Mutational analysis of a minibinder against a histidine kinase

The target is a histidine kinase from Pseudomonadota, possibly a single domain of it.

Target sequence: MQTIQDIMTRDVQTISPQETVQRAAQLMDELNVGAIPVLDGEQLVGMITDRDITVRSVAAGQNPVTTKVNEVMSIDVRTCTPNQSVDEVLAQMGDVQIRRIPVLDEASKVIGIVSLGDVATKHSADVDRTLDEISTPSEPDRSTQQ

Starting binder sequence: SIQERIEAVKDEIARLLREYGFDQKAAAIERLIRVVKDMDRETRVRVAEEQFPDIADSLQREIYRRVGKGNEEYDRMYERALDYMEEIIEIMKQ

Predicted complex (target, then binder):
Amino acid sequence: MQTIQDIMTRDVQTISPQETVQRAAQLMDELNVGAIPVLDGEQLVGMITDRDITVRSVAAGQNPVTTKVNEVMSIDVRTCTPNQSVDEVLAQMGDVQIRRIPVLDEASKVIGIVSLGDVATKHSADVDRTLDEISTPSEPDRSTQQ
Amino acid sequence: SIQERIEAVKDEIARLLREYGFDQKAAAIERLIRVVKDMDRETRVRVAEEQFPDIADSLQREIYRRVGKGNEEYDRMYERALDYMEEIIEIMKQ
């Protein structure tokens, strides 16, 4: 049984809730990702996504230089643990249509992140089911694309 | 105080959600209240009004996955959770 700790990306880039929407967008561009975990110290407090920025900030006419991440981010963050099976987490990702899921240890500290790309390169058998369950293909987490 | 009243209602909804085994949704509610605690009133209300519908929709999908549509006990629990969310908003507006 392959577990999340076997496939997760351990070098997790994060952003503070007090940083700006502009900085979040810059990080998304630099890292080629659409979602970044938001940490207050070591505590996960949310996830900022490109959709959050577009729908909650740009659509509302907010200034990205002054608007803080914590005003815009998704607070209902789905997470997983390092001991969960990959199959279990894939089903979870398909069910809620998410492409990146933070991995928390027993102290609720972020120790990794899992993307569909991680699963595709390290645990290929169930990726097709998860992609089918995500109703409209969006760009996969580009961390696995060249 | 206003904050103490918000915290009391947050504790009630978190207890309700955990009673039914929706621990991550309870944690999401608790996280929301913690995140908005230091925001000004207008910003806090706006953020909560944006986040509660997302949490409610996610909770409803989890209920349907677990017990299907039309379960009266879970439908009543869901309505109670919505009532608590509305109560929090009304307190925040004061």

All structures and binding effects described here are computed predictions, not laboratory measurements.

The starting binder serves as the reference for the first mutant, R46->K + S58->H. Binder R46 forms a salt bridge with target E71, and binder S58 hydrogen-bonds to target D76. Predicted binding is much weaker, and no reliable complex emerges. The shorter lysine or the bulkier histidine may disrupt these polar pairings, but their effects cannot be separated.

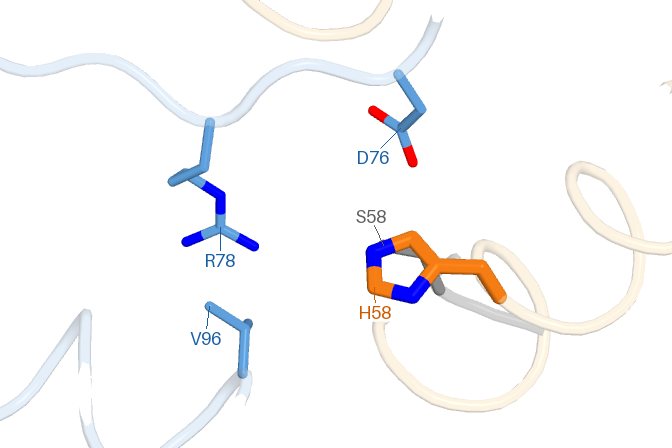
S58->H overlaid on the reference pose near target D76, R78 and V96, with the old side chain gray, the new one orange and target residues blue. These views use one predicted model apiece and draw its polar contacts as dashes; the text goes by what most predictions agree on, which may be fewer bonds.

In T43->N + I55->K, both mutations lie in binder helix 3, where T43 rests against target E71 and I55 against target D76. The calculation strongly disfavors the pair and leaves the binder's placement uncertain. Although lysine could complement an aspartate, position 55 may need compact nonpolar packing more than charge.

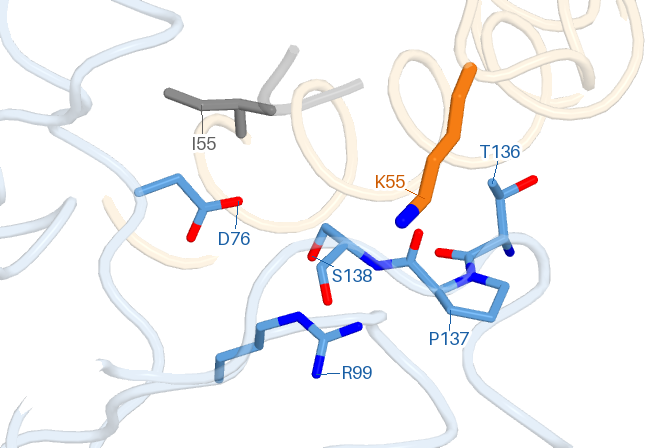
I55->K overlaid on the reference pose near target D76, R99 and P137.

R34->F + D54->G replaces a helix 2 arginine that grazes target Q43 and a helix 3 aspartate that pairs with target R56. Predicted binding is essentially unchanged, and the reference stays. Binder F34 and V35 now contact target V45, while the salt bridge disappears and binder M39 leaves target E71. The added packing may offset these losses.

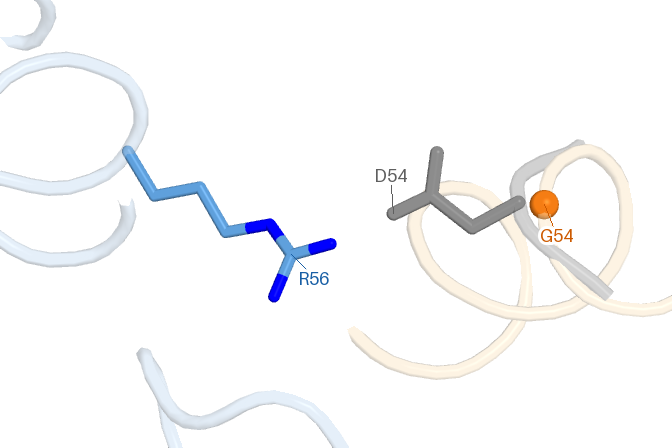
D54->G beside target R56.

A28->R + R34->E alters binder A28, which lies against target D76, together with R34 at the edge of target Q43. This mutant is strongly disfavored by the calculation and has no well-defined pose. Arginine may be too large for position 28, and glutamate may be repelled by nearby target D40.

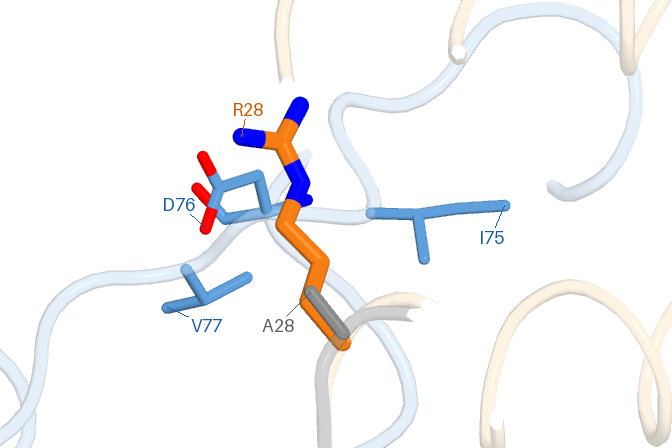
A28->R overlaid on the reference pose near target I75, D76 and V77.

V35->E + M39->S makes two nonpolar binder residues polar: V35 covers target M73 and I75, and M39, in the following loop, touches target N70 and E71. Predicted binding becomes far weaker, with no dependable placement. Burying a charge against hydrophobic side chains is a plausible cause, though the loss of methionine may contribute.

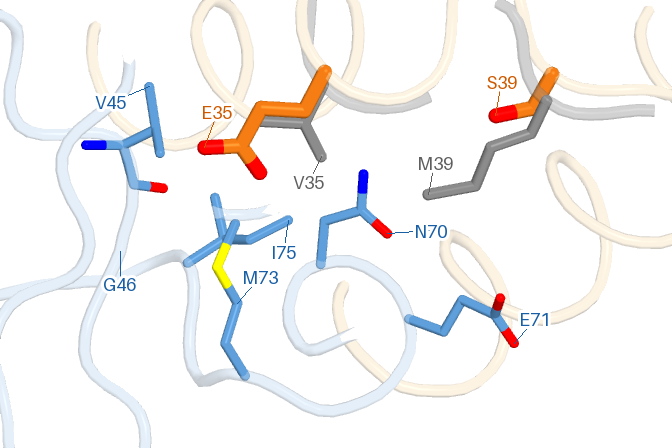
V35->E + M39->S overlaid on the reference pose near target V45, N70, E71, M73 and I75.

R34->M + R46->A replaces the binder arginines that brush target Q43 and pair with target E71, respectively. Predicted binding is weaker. Binder M34 meets target Q43 and V45, binder V35 also reaches that valine, and binder Q24 bonds to the backbone of target T79. However, binder A46 and M39 no longer engage target E71, suggesting that this loss outweighs the gains.

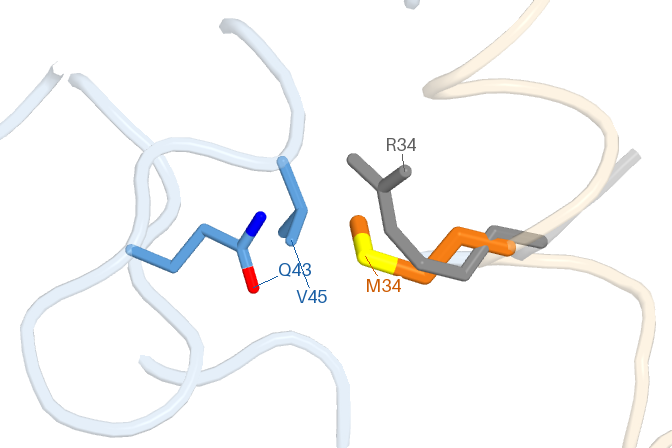
R34->M beside target Q43 and V45.

R34->P + R46->Y changes the same neighbors of target Q43 and E71. The calculation disfavors it heavily and cannot settle on a complex. Proline probably distorts helix 2, and tyrosine cannot reproduce the salt bridge.

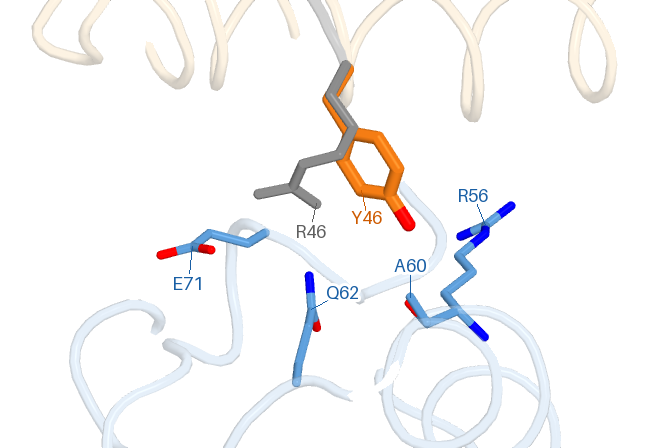
R46->Y overlaid on the reference pose near target R56, Q62 and E71.

The single mutation R31->N shortens a helix 2 residue that lies across target V45 and I75 and hydrogen-bonds to the latter's backbone. The result is weaker predicted binding. Asparagine retains only the packing against target I75, so arginine's reach appears to matter.

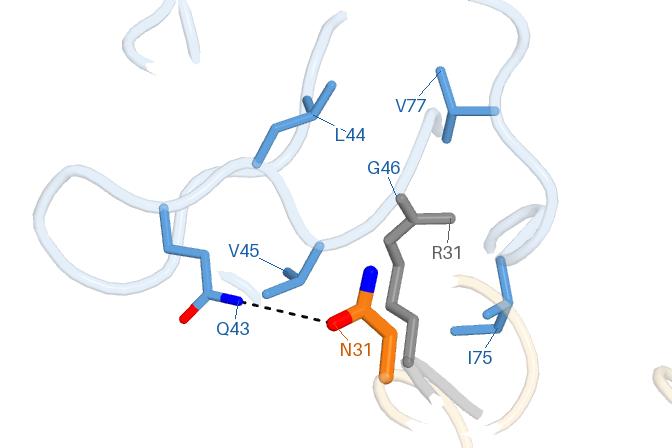
R31->N near target L44, V45 and I75.

R31->I + I55->H replaces that same arginine and the binder isoleucine resting on target D76. Predicted binding is much weaker, and the binding mode is unresolved. An isoleucine side chain cannot supply arginine's hydrogen bond, and histidine may fit poorly at position 55; either could be responsible.

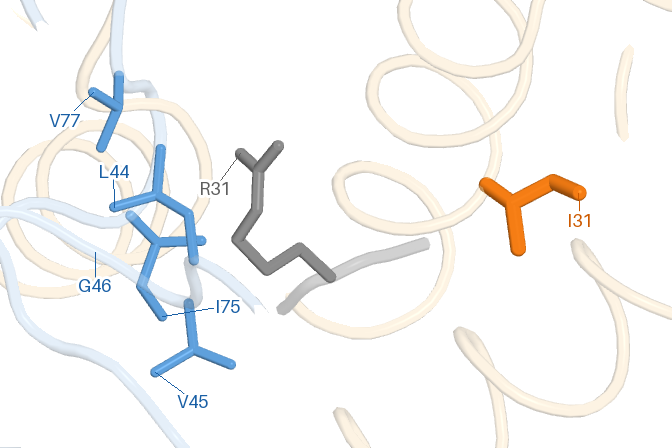
R31->I overlaid on the reference pose near target L44, V45 and I75.

A28->S + E50->Q modifies the binder alanine against target D76 and a helix 3 glutamate that only skims target R56 and E71. The calculation favors this mutant, which becomes the reference. Binder S28 keeps the packing and adds a hydrogen bond to target D76, binder R31 gains one to the backbone of target L44, and binder Q50 remains peripheral. A small hydroxyl donor suits a carboxylate and may explain the gain, although neither mutation is tested alone.

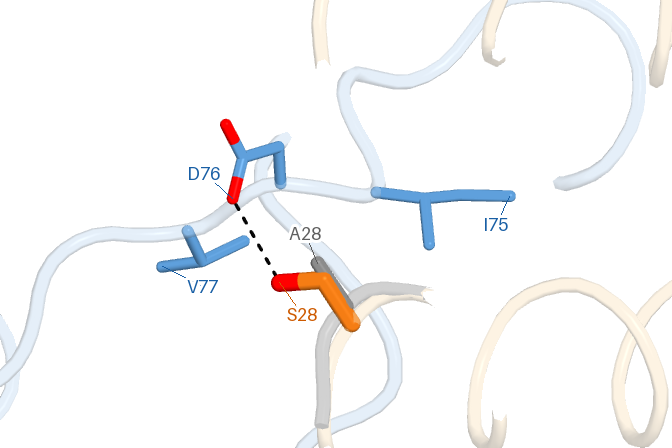
A28->S beside target I75, D76 and V77.

S28->T + R65->K changes the new serine at target D76 and binder R65, which pairs with target D95 but lies near the like-charged target R78. Predicted binding is comparable, so neither mutation is kept. Threonine touches target I75 and D76 without the hydrogen bond, while lysine preserves the salt bridge and packs against its partner. Extra packing may compensate for the missing bond.

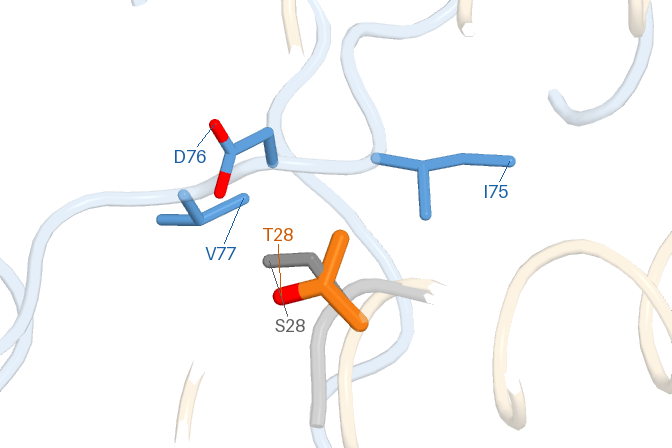
S28->T beside target I75, D76 and V77.

L32->S + Q51->F alters two binder residues touching target I75, with the glutamine also bonding to the backbone of target M73 and I75. The calculation shows no clear preference, and the reference stands. Binder S32 nearly loses contact, but F51 covers target M73 and I75. Binder I55 shifts from target D76 to I75, and binder R31 loses its bond to target L44. The aromatic ring may make up for the lost interactions.

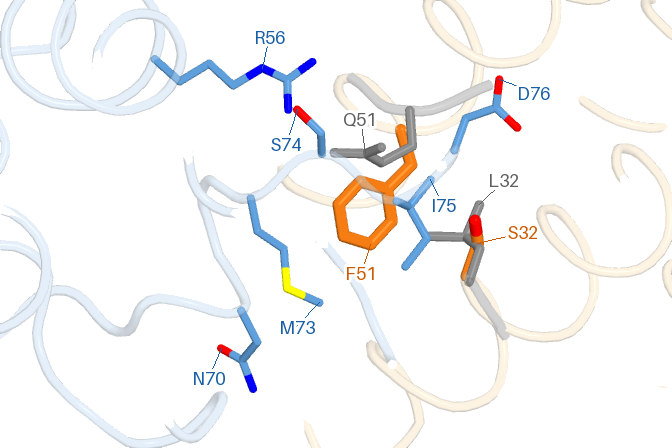
L32->S + Q51->F near target M73, S74, I75 and D76.

V35->F + I55->R enlarges binder V35, now nestled among target V45, M73 and I75, and binder I55, next to target D76. Much weaker binding is predicted, without a trustworthy pose. Crowding at either site could account for this, and every mutant with a polar or charged residue at position 55 has fared similarly, always alongside a second mutation.

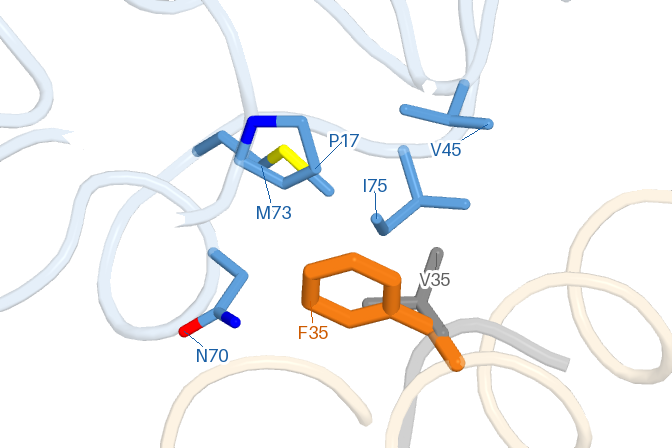
V35->F near target V45, M73 and I75.

I13->L affects a residue in binder helix 1 with no persistent target contact. Predicted binding stays about level, and the mutation is not retained. Leucine also stays off the interface, consistent with a tolerated conservative exchange. Elsewhere, binder R65 gains packing against target D95 and binder R31 loses its bond to target L44.

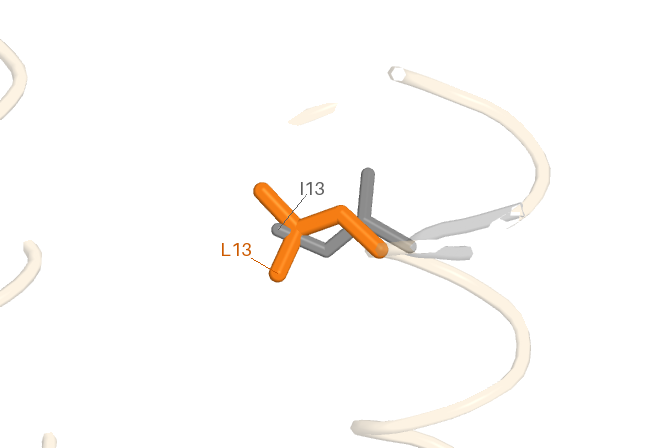
I13->L, with no target residue close enough to be drawn.

I29->V + R34->Y changes binder I29, which has no lasting target contact, and R34, which now grazes target L44. Predicted binding is stronger, and both mutations enter the reference. Binder V29 stays out of contact, whereas Y34 lies against target D40, Q43 and V45 and hydrogen-bonds to the aspartate. Tyrosine plausibly combines the packing seen with phenylalanine and methionine with a bond neither can donate, though an indirect contribution from V29 remains possible.

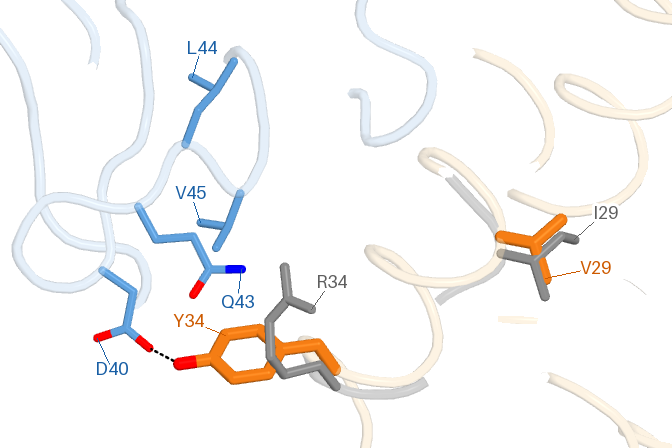
I29->V + R34->Y with target D40, Q43, L44 and V45.

Q51->N trims one methylene from the binder glutamine that touches target I75 and bonds to the backbone of target M73 and I75. This mutant is favored by the calculation and becomes the reference. Asparagine keeps only the contacts with target I75, and binder S58 loses its bond to target D76. Meanwhile, binder Q50 bonds through its backbone to target R56 and also bonds to the backbone of target E71. The shorter side chain may let this part of helix 3 settle closer.

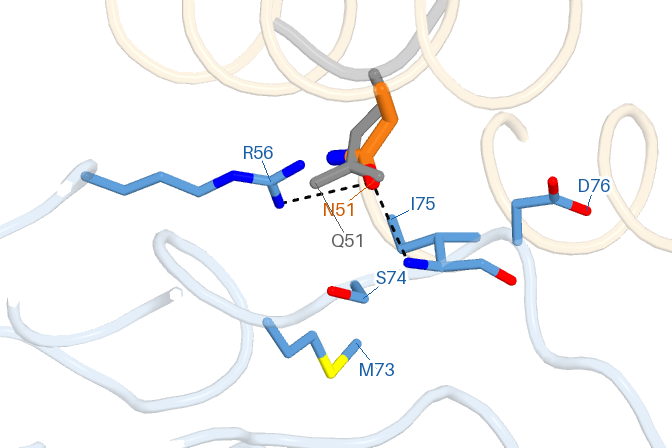
Q51->N near target R56, M73, I75 and D76.

M39->S + R61->M replaces the binder loop methionine resting on target N70 and a helix 3 arginine that scarcely reaches target V96. Predicted binding is weaker, leaving the reference unchanged. Binder S39 makes no stable contact, M61 remains marginal, and binder E62 loses its salt bridge to target R78. The lost loop packing and ion pair may both contribute.

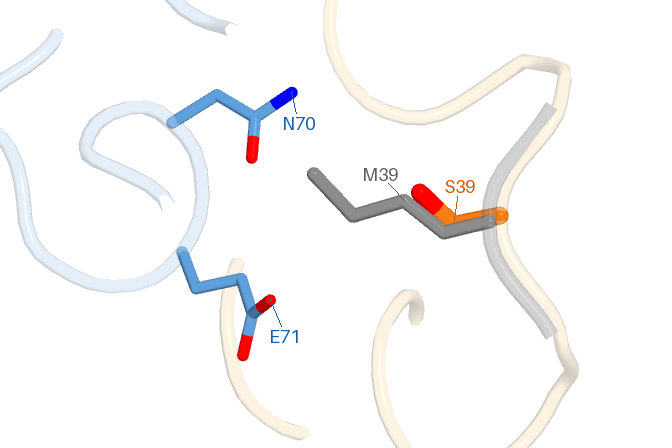
M39->S beside target N70 and E71.

The best design carries A28->S + I29->V + R34->Y + E50->Q + Q51->N. Its interface is modelled with confidence, and its predicted binding is much stronger than that of the starting binder.

Final binder sequence: SIQERIEAVKDEIARLLREYGFDQKAASVERLIYVVKDMDRETRVRVAEQNFPDIADSLQREIYRRVGKGNEEYDRMYERALDYMEEIIEIMKQ

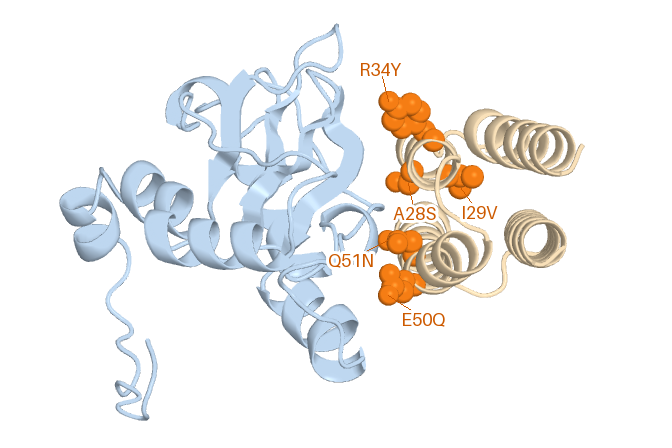
The final complex, with the target pale blue, the binder pale orange and side chains that differ from the start shown as orange spheres.

Against this target, the predictions favor a binder that covers the hydrophobic patch of target V45, M73 and I75 and hydrogen-bonds to the adjacent backbone. On the binder, this means a long donor at R31, a compact nonpolar residue at V35 and a short amide at N51, supported by packing from L32, M39 and I55. The favored paired mutants also place a small hydroxyl at binder position 28 for target D76 and a tyrosine at position 34 for target D40 and V45. Around this center, binder R46, D54, E62 and R65 complement target E71, R56, R78 and D95, respectively; every mutant lacking binder R46 is disfavored, whereas D54 appears more dispensable. Mostly on the evidence of paired mutations, the predictions argue against large residues at binder position 28, bulk or charge at 35 and 55, proline within helix 2, and shortening R31 or M39.